The target is acetate-CoA ligase from Neisseria shayeganii.

Target sequence: MIKVHKDGQYLIVHESTEQGHAKLGWNVVERDLPDEAEAMPLDPHKLGTAALKAELAARQIEVPEGAKKADLVALLEAALAAEGGGHD

Starting minibinder: MSSSKVDVAQVYRLVQRYYRRFYKMSPKIFLKVLKALREELEDIEKEQGDSPEVKKVKQLLETLEQLLKDKARRKRR

Structure prediction before any mutation:
């Protein structure tokens, strides 16, 4: 992974995207970073309905018709637990 | 209730995590993710205003959209 910077913002991205980021004005500030899990956990209860749907779409989980926020939170929490992120 | 209010910092962190995963995600799935993230940001702006934090997330989404367009254009079938 590489770390890129623009306008006071830092991102960690894969080396294959370096040229795409450079064309958009991002500068490489670190290289050879490990591909490790994110240190700060997400709290599904602090996301909106649309962001919860984004997380479910990324995991290819279908959203039921008429799902409420609580339903989306439950689905995402179940998916995160199945990935081995936590025991509770 | 204020305890259910969307945390823009969580959304910013979520977008940063998609930058890590972008290179291995299919463009079709990633388009769905981007559409949903744009909707989230529109909802936040409507309820909380166009804060500096919201502006940062907007910029990250624009960059991510451009990267997806470049990735999708590399398909030649």
């Amino acid at each position: 992974m590489i770390k890129v910077h623009k306008d006071g913002q830092y991102l960690i991205v894969h080396e294959s995207t370096e040229q795409g980021h450079a064309k958009l004005g991002w500068n490489v500030v670190e290289r050879d970073l490990p591909d490790e899990a994110e240190a700060m956990p997400l709290d599904p209860h602090k996301l909106g309905t649309a962001a919860l749907k984004a997380e479910l779409a990324a995991r290819q989980i279908e959203v039921p018709e008429g799902a409420k926020k609580a339903d989306l939170v439950a689905l995402l929490e179940a998916a995160l637990a199945a990935e081995g992120g936590g025991h509770d | 209730m204020s305890s259910s209010k969307v945390d823009v910092a969580q959304v910013y962190r979520l977008v940063q995590r998609y930058y890590r995963r972008f290179y291995k995600m299919s463009p079709k799935i990633f388009l769905k993710v981007l559409k949903a993230l744009r909707e989230e940001l529109e909802d936040i702006e409507k309820e909380q205003g166009d804060s500096p934090e919201v502006k940062k997330v907007k910029q990250l989404l624009e960059t991510l959209e451009q990267l997806l367009k470049d990735k999708a254009r590399r398909k030649r079938r």

All structures here are computer models, and all binding effects are predicted from them rather than measured.

## Step 1: Y19Q

The binder swap Y19Q does essentially nothing to predicted binding, so the starting design remains the incumbent. On helix 1, Y19 rests against target L11, V13 and H21, whereas the smaller glutamine reaches only L11. New hydrogen bonds from binder Q59 and T63 may offset the loss.

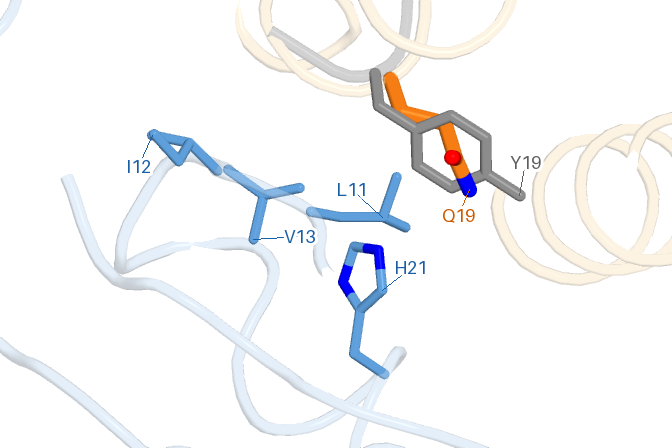
Y19Q is shown near target L11, V13 and H21, with the old side chain gray, the new one orange and target residues blue. Throughout, dashed lines are the polar contacts of just the one model drawn; the description keeps to bonds found in a majority of the models.

## Step 2: D7F+Y18F+Y23L

Checked in silico, D7F+Y18F+Y23L looks like a downgrade and is discarded. Binder loop residue 7 loses its backbone hydrogen bond with target K46. On helix 1, F18 lacks the hydroxyl to hydrogen-bond with target A54 and E55, and L23 leaves target H14. The lost bonds may matter, but the binder also shifts, and no swap can be singled out.

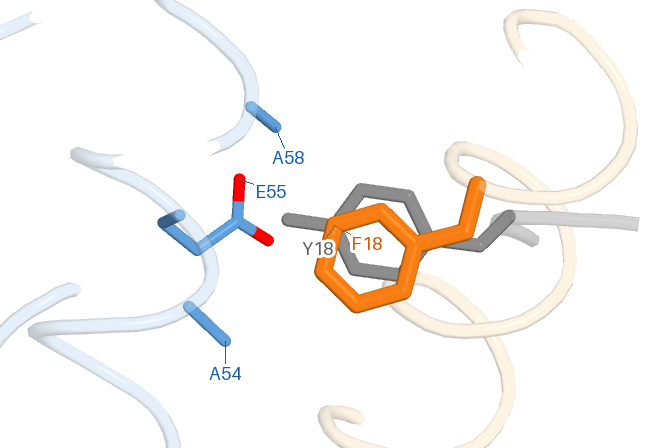
Y18F is shown beside target A54, E55 and A58.

## Step 3: R17I+Y23A+A36S

In silico, the affinity of R17I+Y23A+A36S is on par with that of the incumbent, which stays. On helix 1, position 17 lets go of target E38 and L42, and position 23 of target H14, suggesting that these contacts are dispensable. On helix 2, serine meets target A54 just as the similarly small alanine does.

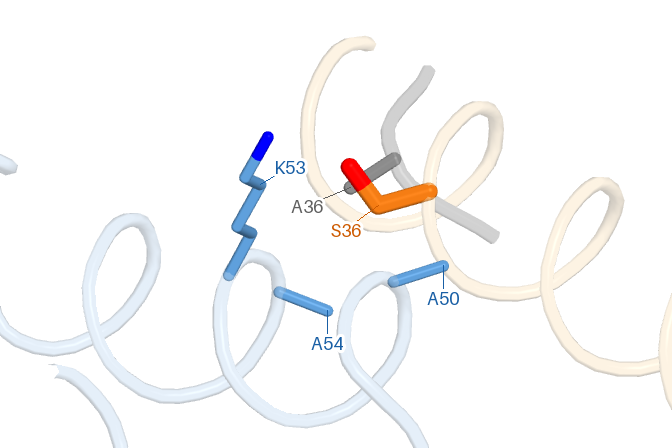
A36S is shown with target A50, K53 and A54.

## Step 4: Q59E

Q59E probably makes no difference to modelled binding and is not kept. On helix 3, Q59 hydrogen-bonds to target Q9, which the charged glutamate only grazes. That bond appears to contribute little.

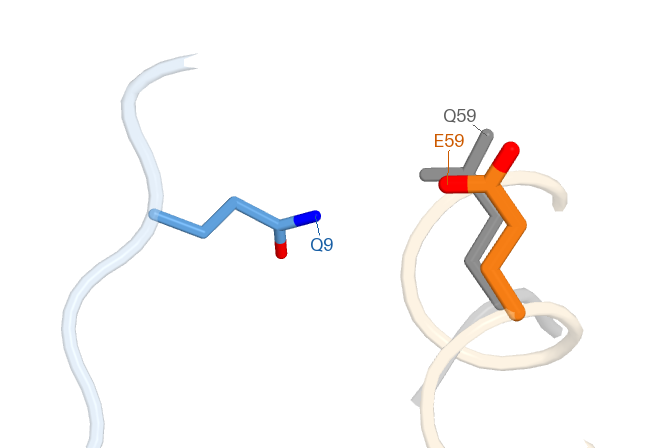
Q59E is shown next to target Q9.

## Step 5: D7W

Per the model, D7W probably lowers affinity, so the incumbent stands. Binder D7 lies against target K46, with a hydrogen bond between their backbones. Tryptophan merely brushes target K46 and G48, and nearby binder V6 and Q10 also lose contacts. Both aromatic residues tried here lose the backbone bond, suggesting that a bulky ring unseats the loop.

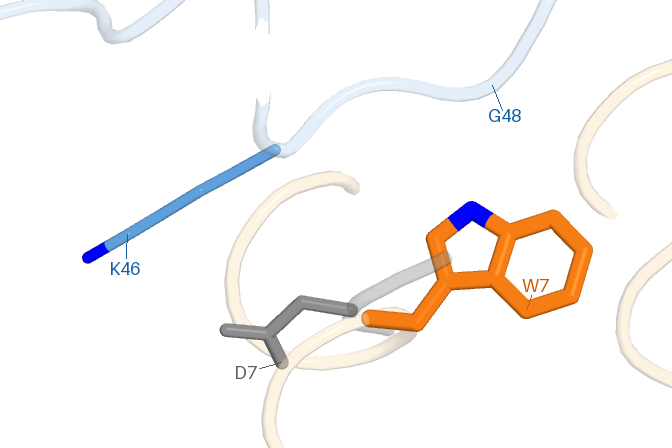
D7W is shown near target K46 and G48.

## Step 6: A36F

The predicted effect of A36F is to improve binding, and this variant becomes the incumbent. Alanine on helix 2 touches only target A54, while phenylalanine spans K53, A54 and A57 along a target helix. The small alanines and the lysine's hydrocarbon stem plausibly offer a nonpolar shelf that a ring can cover and alanine or serine cannot.

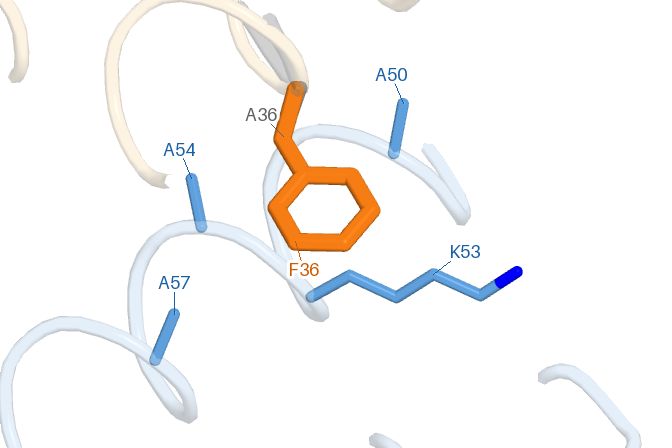
A36F is shown with target K53, A54 and A57.

## Step 7: M1S+K55R+T63V

On computational inspection, M1S+K55R+T63V looks like an upgrade, and all three swaps are carried forward. Binder positions 1 and 55 make no lasting target contact before or after. On helix 3, valine replaces the hydroxyl of T63 with a methyl group and adds target L11 and H21 to the existing W26 contact.

Valine seems suited to this largely nonpolar patch, but its contribution is not isolated. The binder also repositions, with Q10 gaining a hydrogen bond to the backbone of target P41.

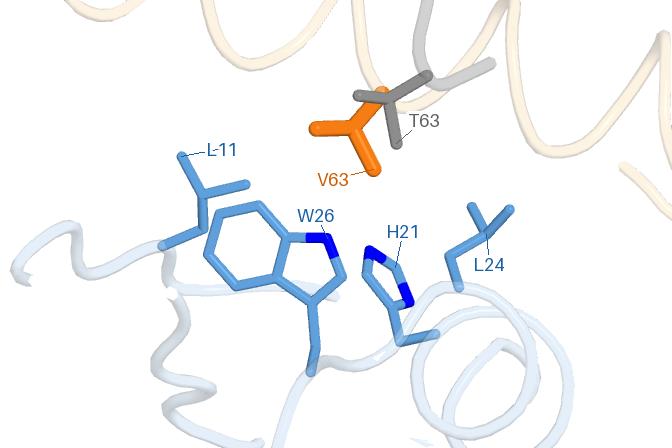
T63V is shown among target L11, H21, L24 and W26.

## Step 8: Y19Q

With Y19Q made on the new incumbent, computed affinity declines, and tyrosine stays. Binder Y19 now lies against target V13, T17 and H21. Glutamine keeps V13 and bonds to the backbone of target H14, but the binder's D7 loses hold of target K46. The same swap is neutral in step 1, so its cost apparently depends on the surrounding sequence and how the binder sits.

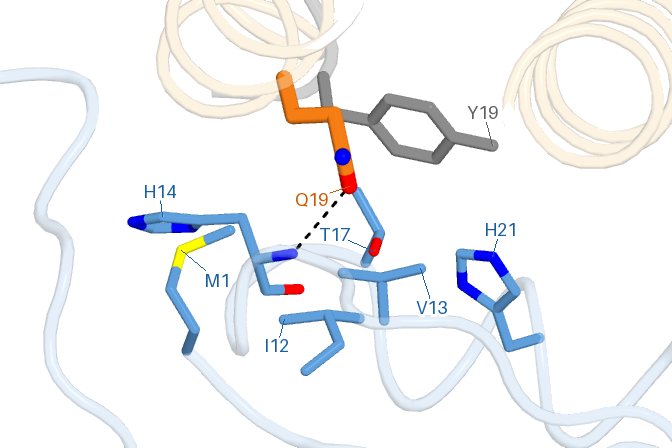
Y19Q is shown with target V13, H14, T17 and H21.

## Step 9: S4G+Y19Q+I29T

S4G+Y19Q+I29T probably impairs binding in the model and is set aside. Binder Q19 again trades ring contacts for a bond to target H14. Loop residue 4 loses a marginal contact, and on helix 2, T29 only skims the surface where isoleucine meets target A58 and Q60. Step 8 suggests that Y19Q could account for the decline.

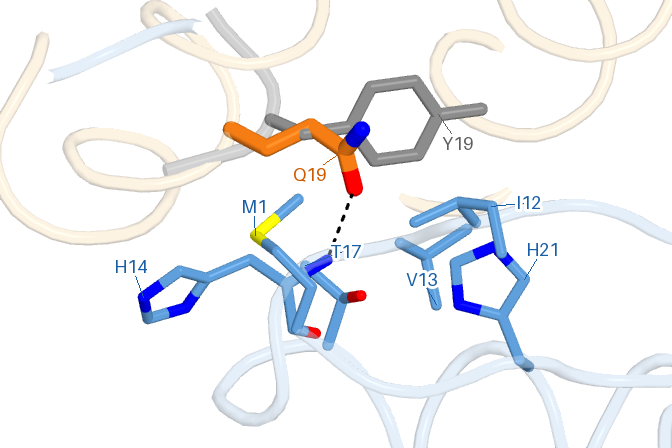
Y19Q is shown near target V13, H14, T17 and H21.

## Step 10: I29P+L60T+A72E

According to the model, I29P+L60T+A72E probably boosts affinity, and the trio joins the incumbent. Binder P29 gives up target A58 and Q60. On helix 3, T60 scarcely reaches target L11, against which leucine rests, and position 72 stays clear of the interface. Elsewhere, binder F22 gains target T17 and binder L37 gains target A51. The swapped positions themselves gain nothing, so the contacts do not readily explain the result.

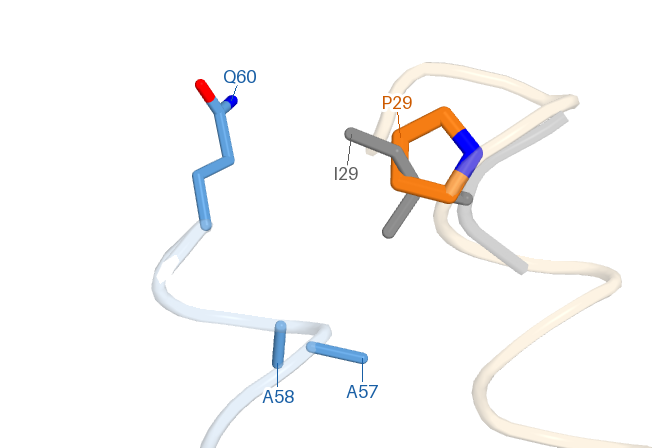
I29P is shown beside target A57, A58 and Q60.

## Step 11: Y12F+Y23E+V63L

What Y12F+Y23E+V63L does to predicted binding is reduce it sharply, leaving the incumbent in place. On helix 1, F12 loses target A37, while position 23 remains peripheral but becomes charged. Binder L63 keeps target W26 and exchanges target L11 for H21 and L24. Leucine may be too long here, though the other swaps could be responsible.

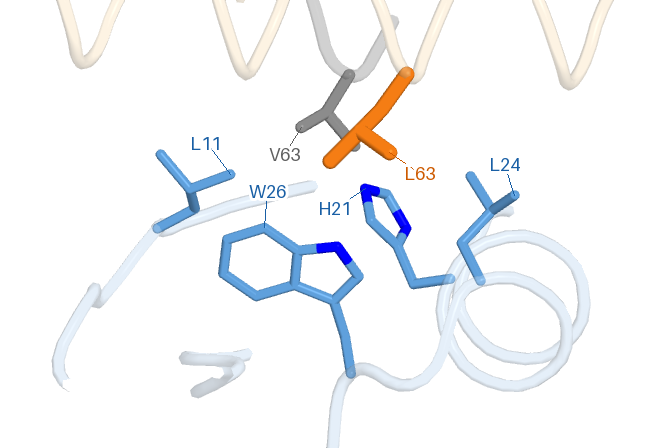
V63L is shown among target L11, H21, L24 and W26.

## Step 12: V11W+K32I+V33L

Tested in silico, V11W+K32I+V33L looks like a severe downgrade and is dropped. In the incumbent, V11 on helix 1 grazes target L47. On helix 2, K32 meets target A57, and V33 sits against target A54, A57 and A58. The variant cannot be placed reliably on the target, so crowding by the larger residues at 11 and 33 is only a conjecture.

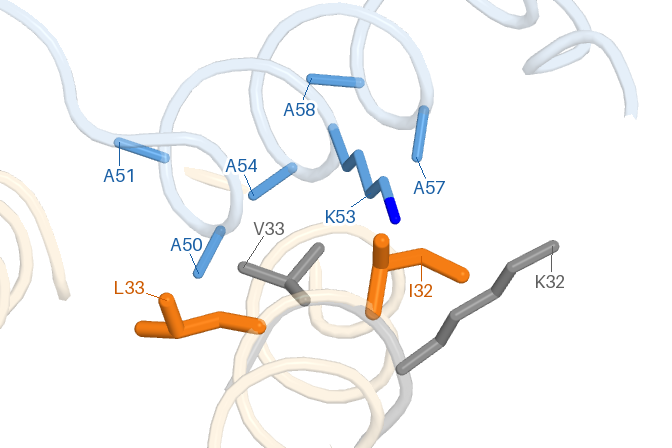
V33L and K32I are shown with target A54, A57 and A58.

## Step 13: A9V

The computed affinity of A9V is level with the incumbent's, and alanine is retained. Either residue touches target M40 from helix 1, so the added bulk finds no new partner.

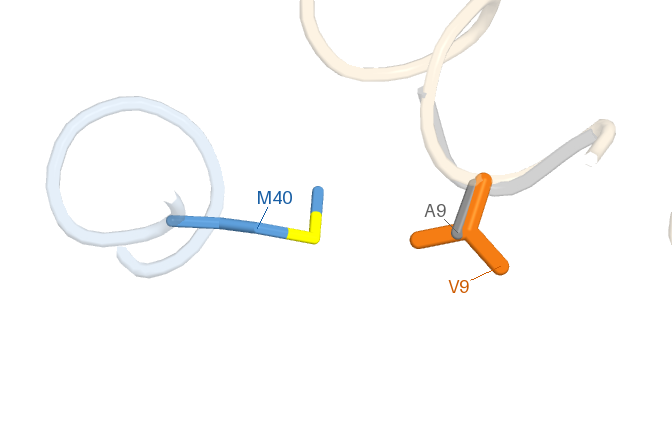
A9V is shown next to target M40.

## Step 14: V6W+E40I+T60L

V6W+E40I+T60L is expected to impair binding greatly and is rejected. On helix 2, E40 hydrogen-bonds to the backbone of target G48, A50 and A51, at the start of a helix, where exposed NH groups suit a carboxylate. Isoleucine cannot form these bonds and loses contact.

In the binder's loop, W6 keeps target L47 and engages K46, which binder D7 releases. Binder L60 regains target L11. Losing the glutamate's helix cap is a plausible cause, although E40I is not tested alone.

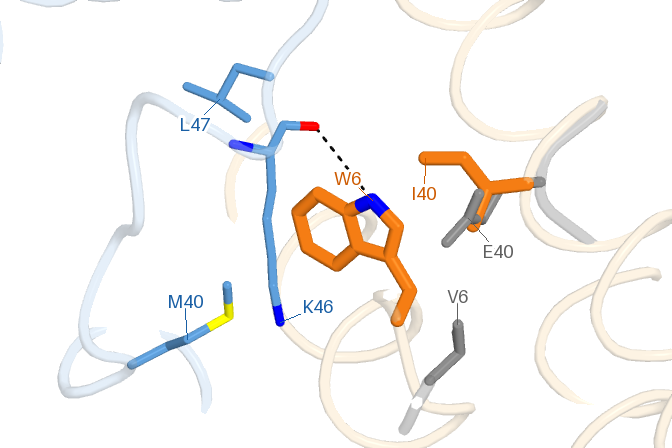
E40I and V6W are shown with target M40, K46 and L47, with the old binder superimposed on the new pose.

## Step 15: F36L+R38L+L67M

Per the model, F36L+R38L+L67M probably weakens affinity, and the incumbent holds. Binder L36 keeps target K53 and A54 but misses A57. Position 38 on helix 2 stays out of contact, and M67 on helix 3 keeps all of leucine's partners. Reduced coverage at 36 is the likeliest explanation, consistent with step 6.

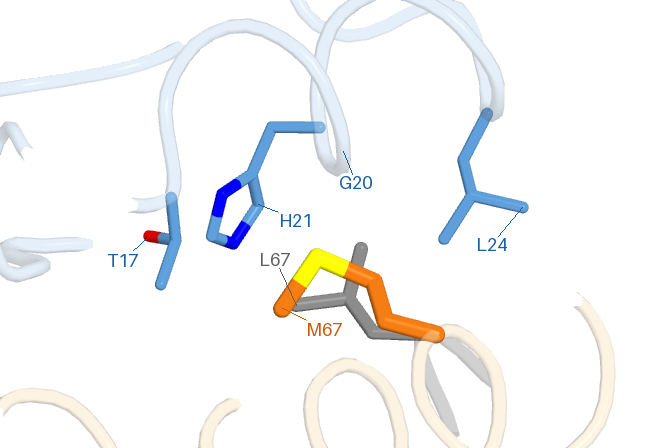
L67M is shown among target T17, G20, H21 and L24.

## Step 16: L67Y

The effect of L67Y is a large drop in predicted binding, so leucine stays. Binder L67 nestles among target T17, G20, H21 and L24. Tyrosine reaches only target S16 and T17, and distant binder Q10 loses contacts too. The ring is probably too large for the hollow at target G20 and displaces the binder.

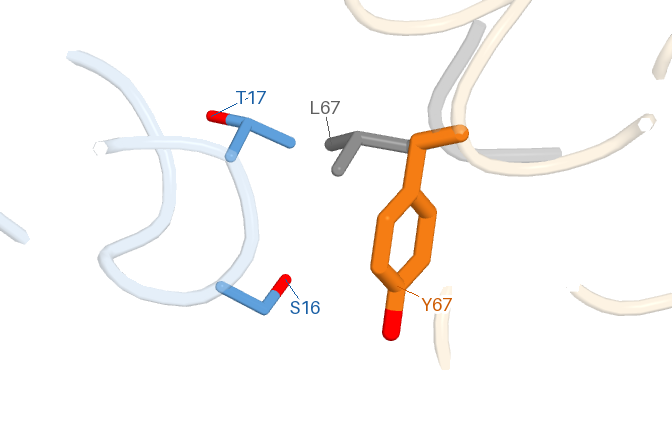
L67Y is shown near target S16 and T17, with the old binder superimposed on the new pose.

## What the predictions favor

The best design is the incumbent from step 10. It carries M1S+I29P+A36F+K55R+L60T+T63V+A72E and is predicted to bind far better than the start.

Final sequence: SSSSKVDVAQVYRLVQRYYRRFYKMSPKPFLKVLKFLREELEDIEKEQGDSPEVRKVKQTLEVLEQLLKDKERRKRR

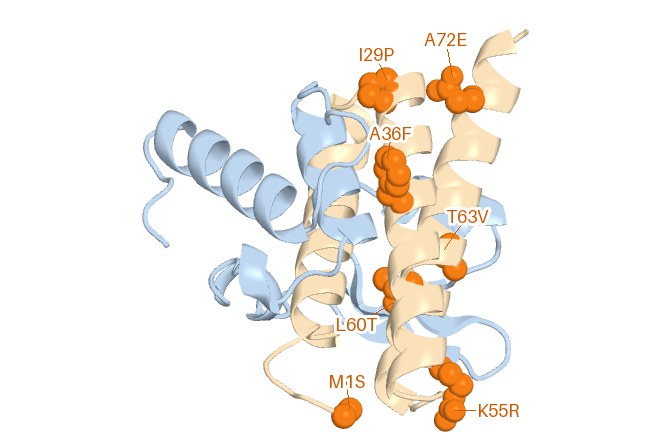
The final complex is shown with the target pale blue, the binder pale orange and side chains that differ from the start as orange spheres.

On binder helix 2, the predictions favor phenylalanine at 36 across target K53, A54 and A57, the only gain traced to a single swap. Combined swaps give less direct support to a compact V33 and a helix-capping carboxylate at 40. On helix 3, they favor modest aliphatic side chains: valine at 63 against target L11 and W26, and leucine at 67 over target G20.

On helix 1, tyrosine is preferred to glutamine at 19 in the later designs, and the hydrogen bonds of Q10 and Y18 seem worth preserving. Binder positions 9 and 59 tolerate the conservative swaps tried. The changes to avoid are bulky rings at binder positions 7 and 67 and, less certainly, a nonpolar residue at 40 or larger ones at 11, 33 and 63.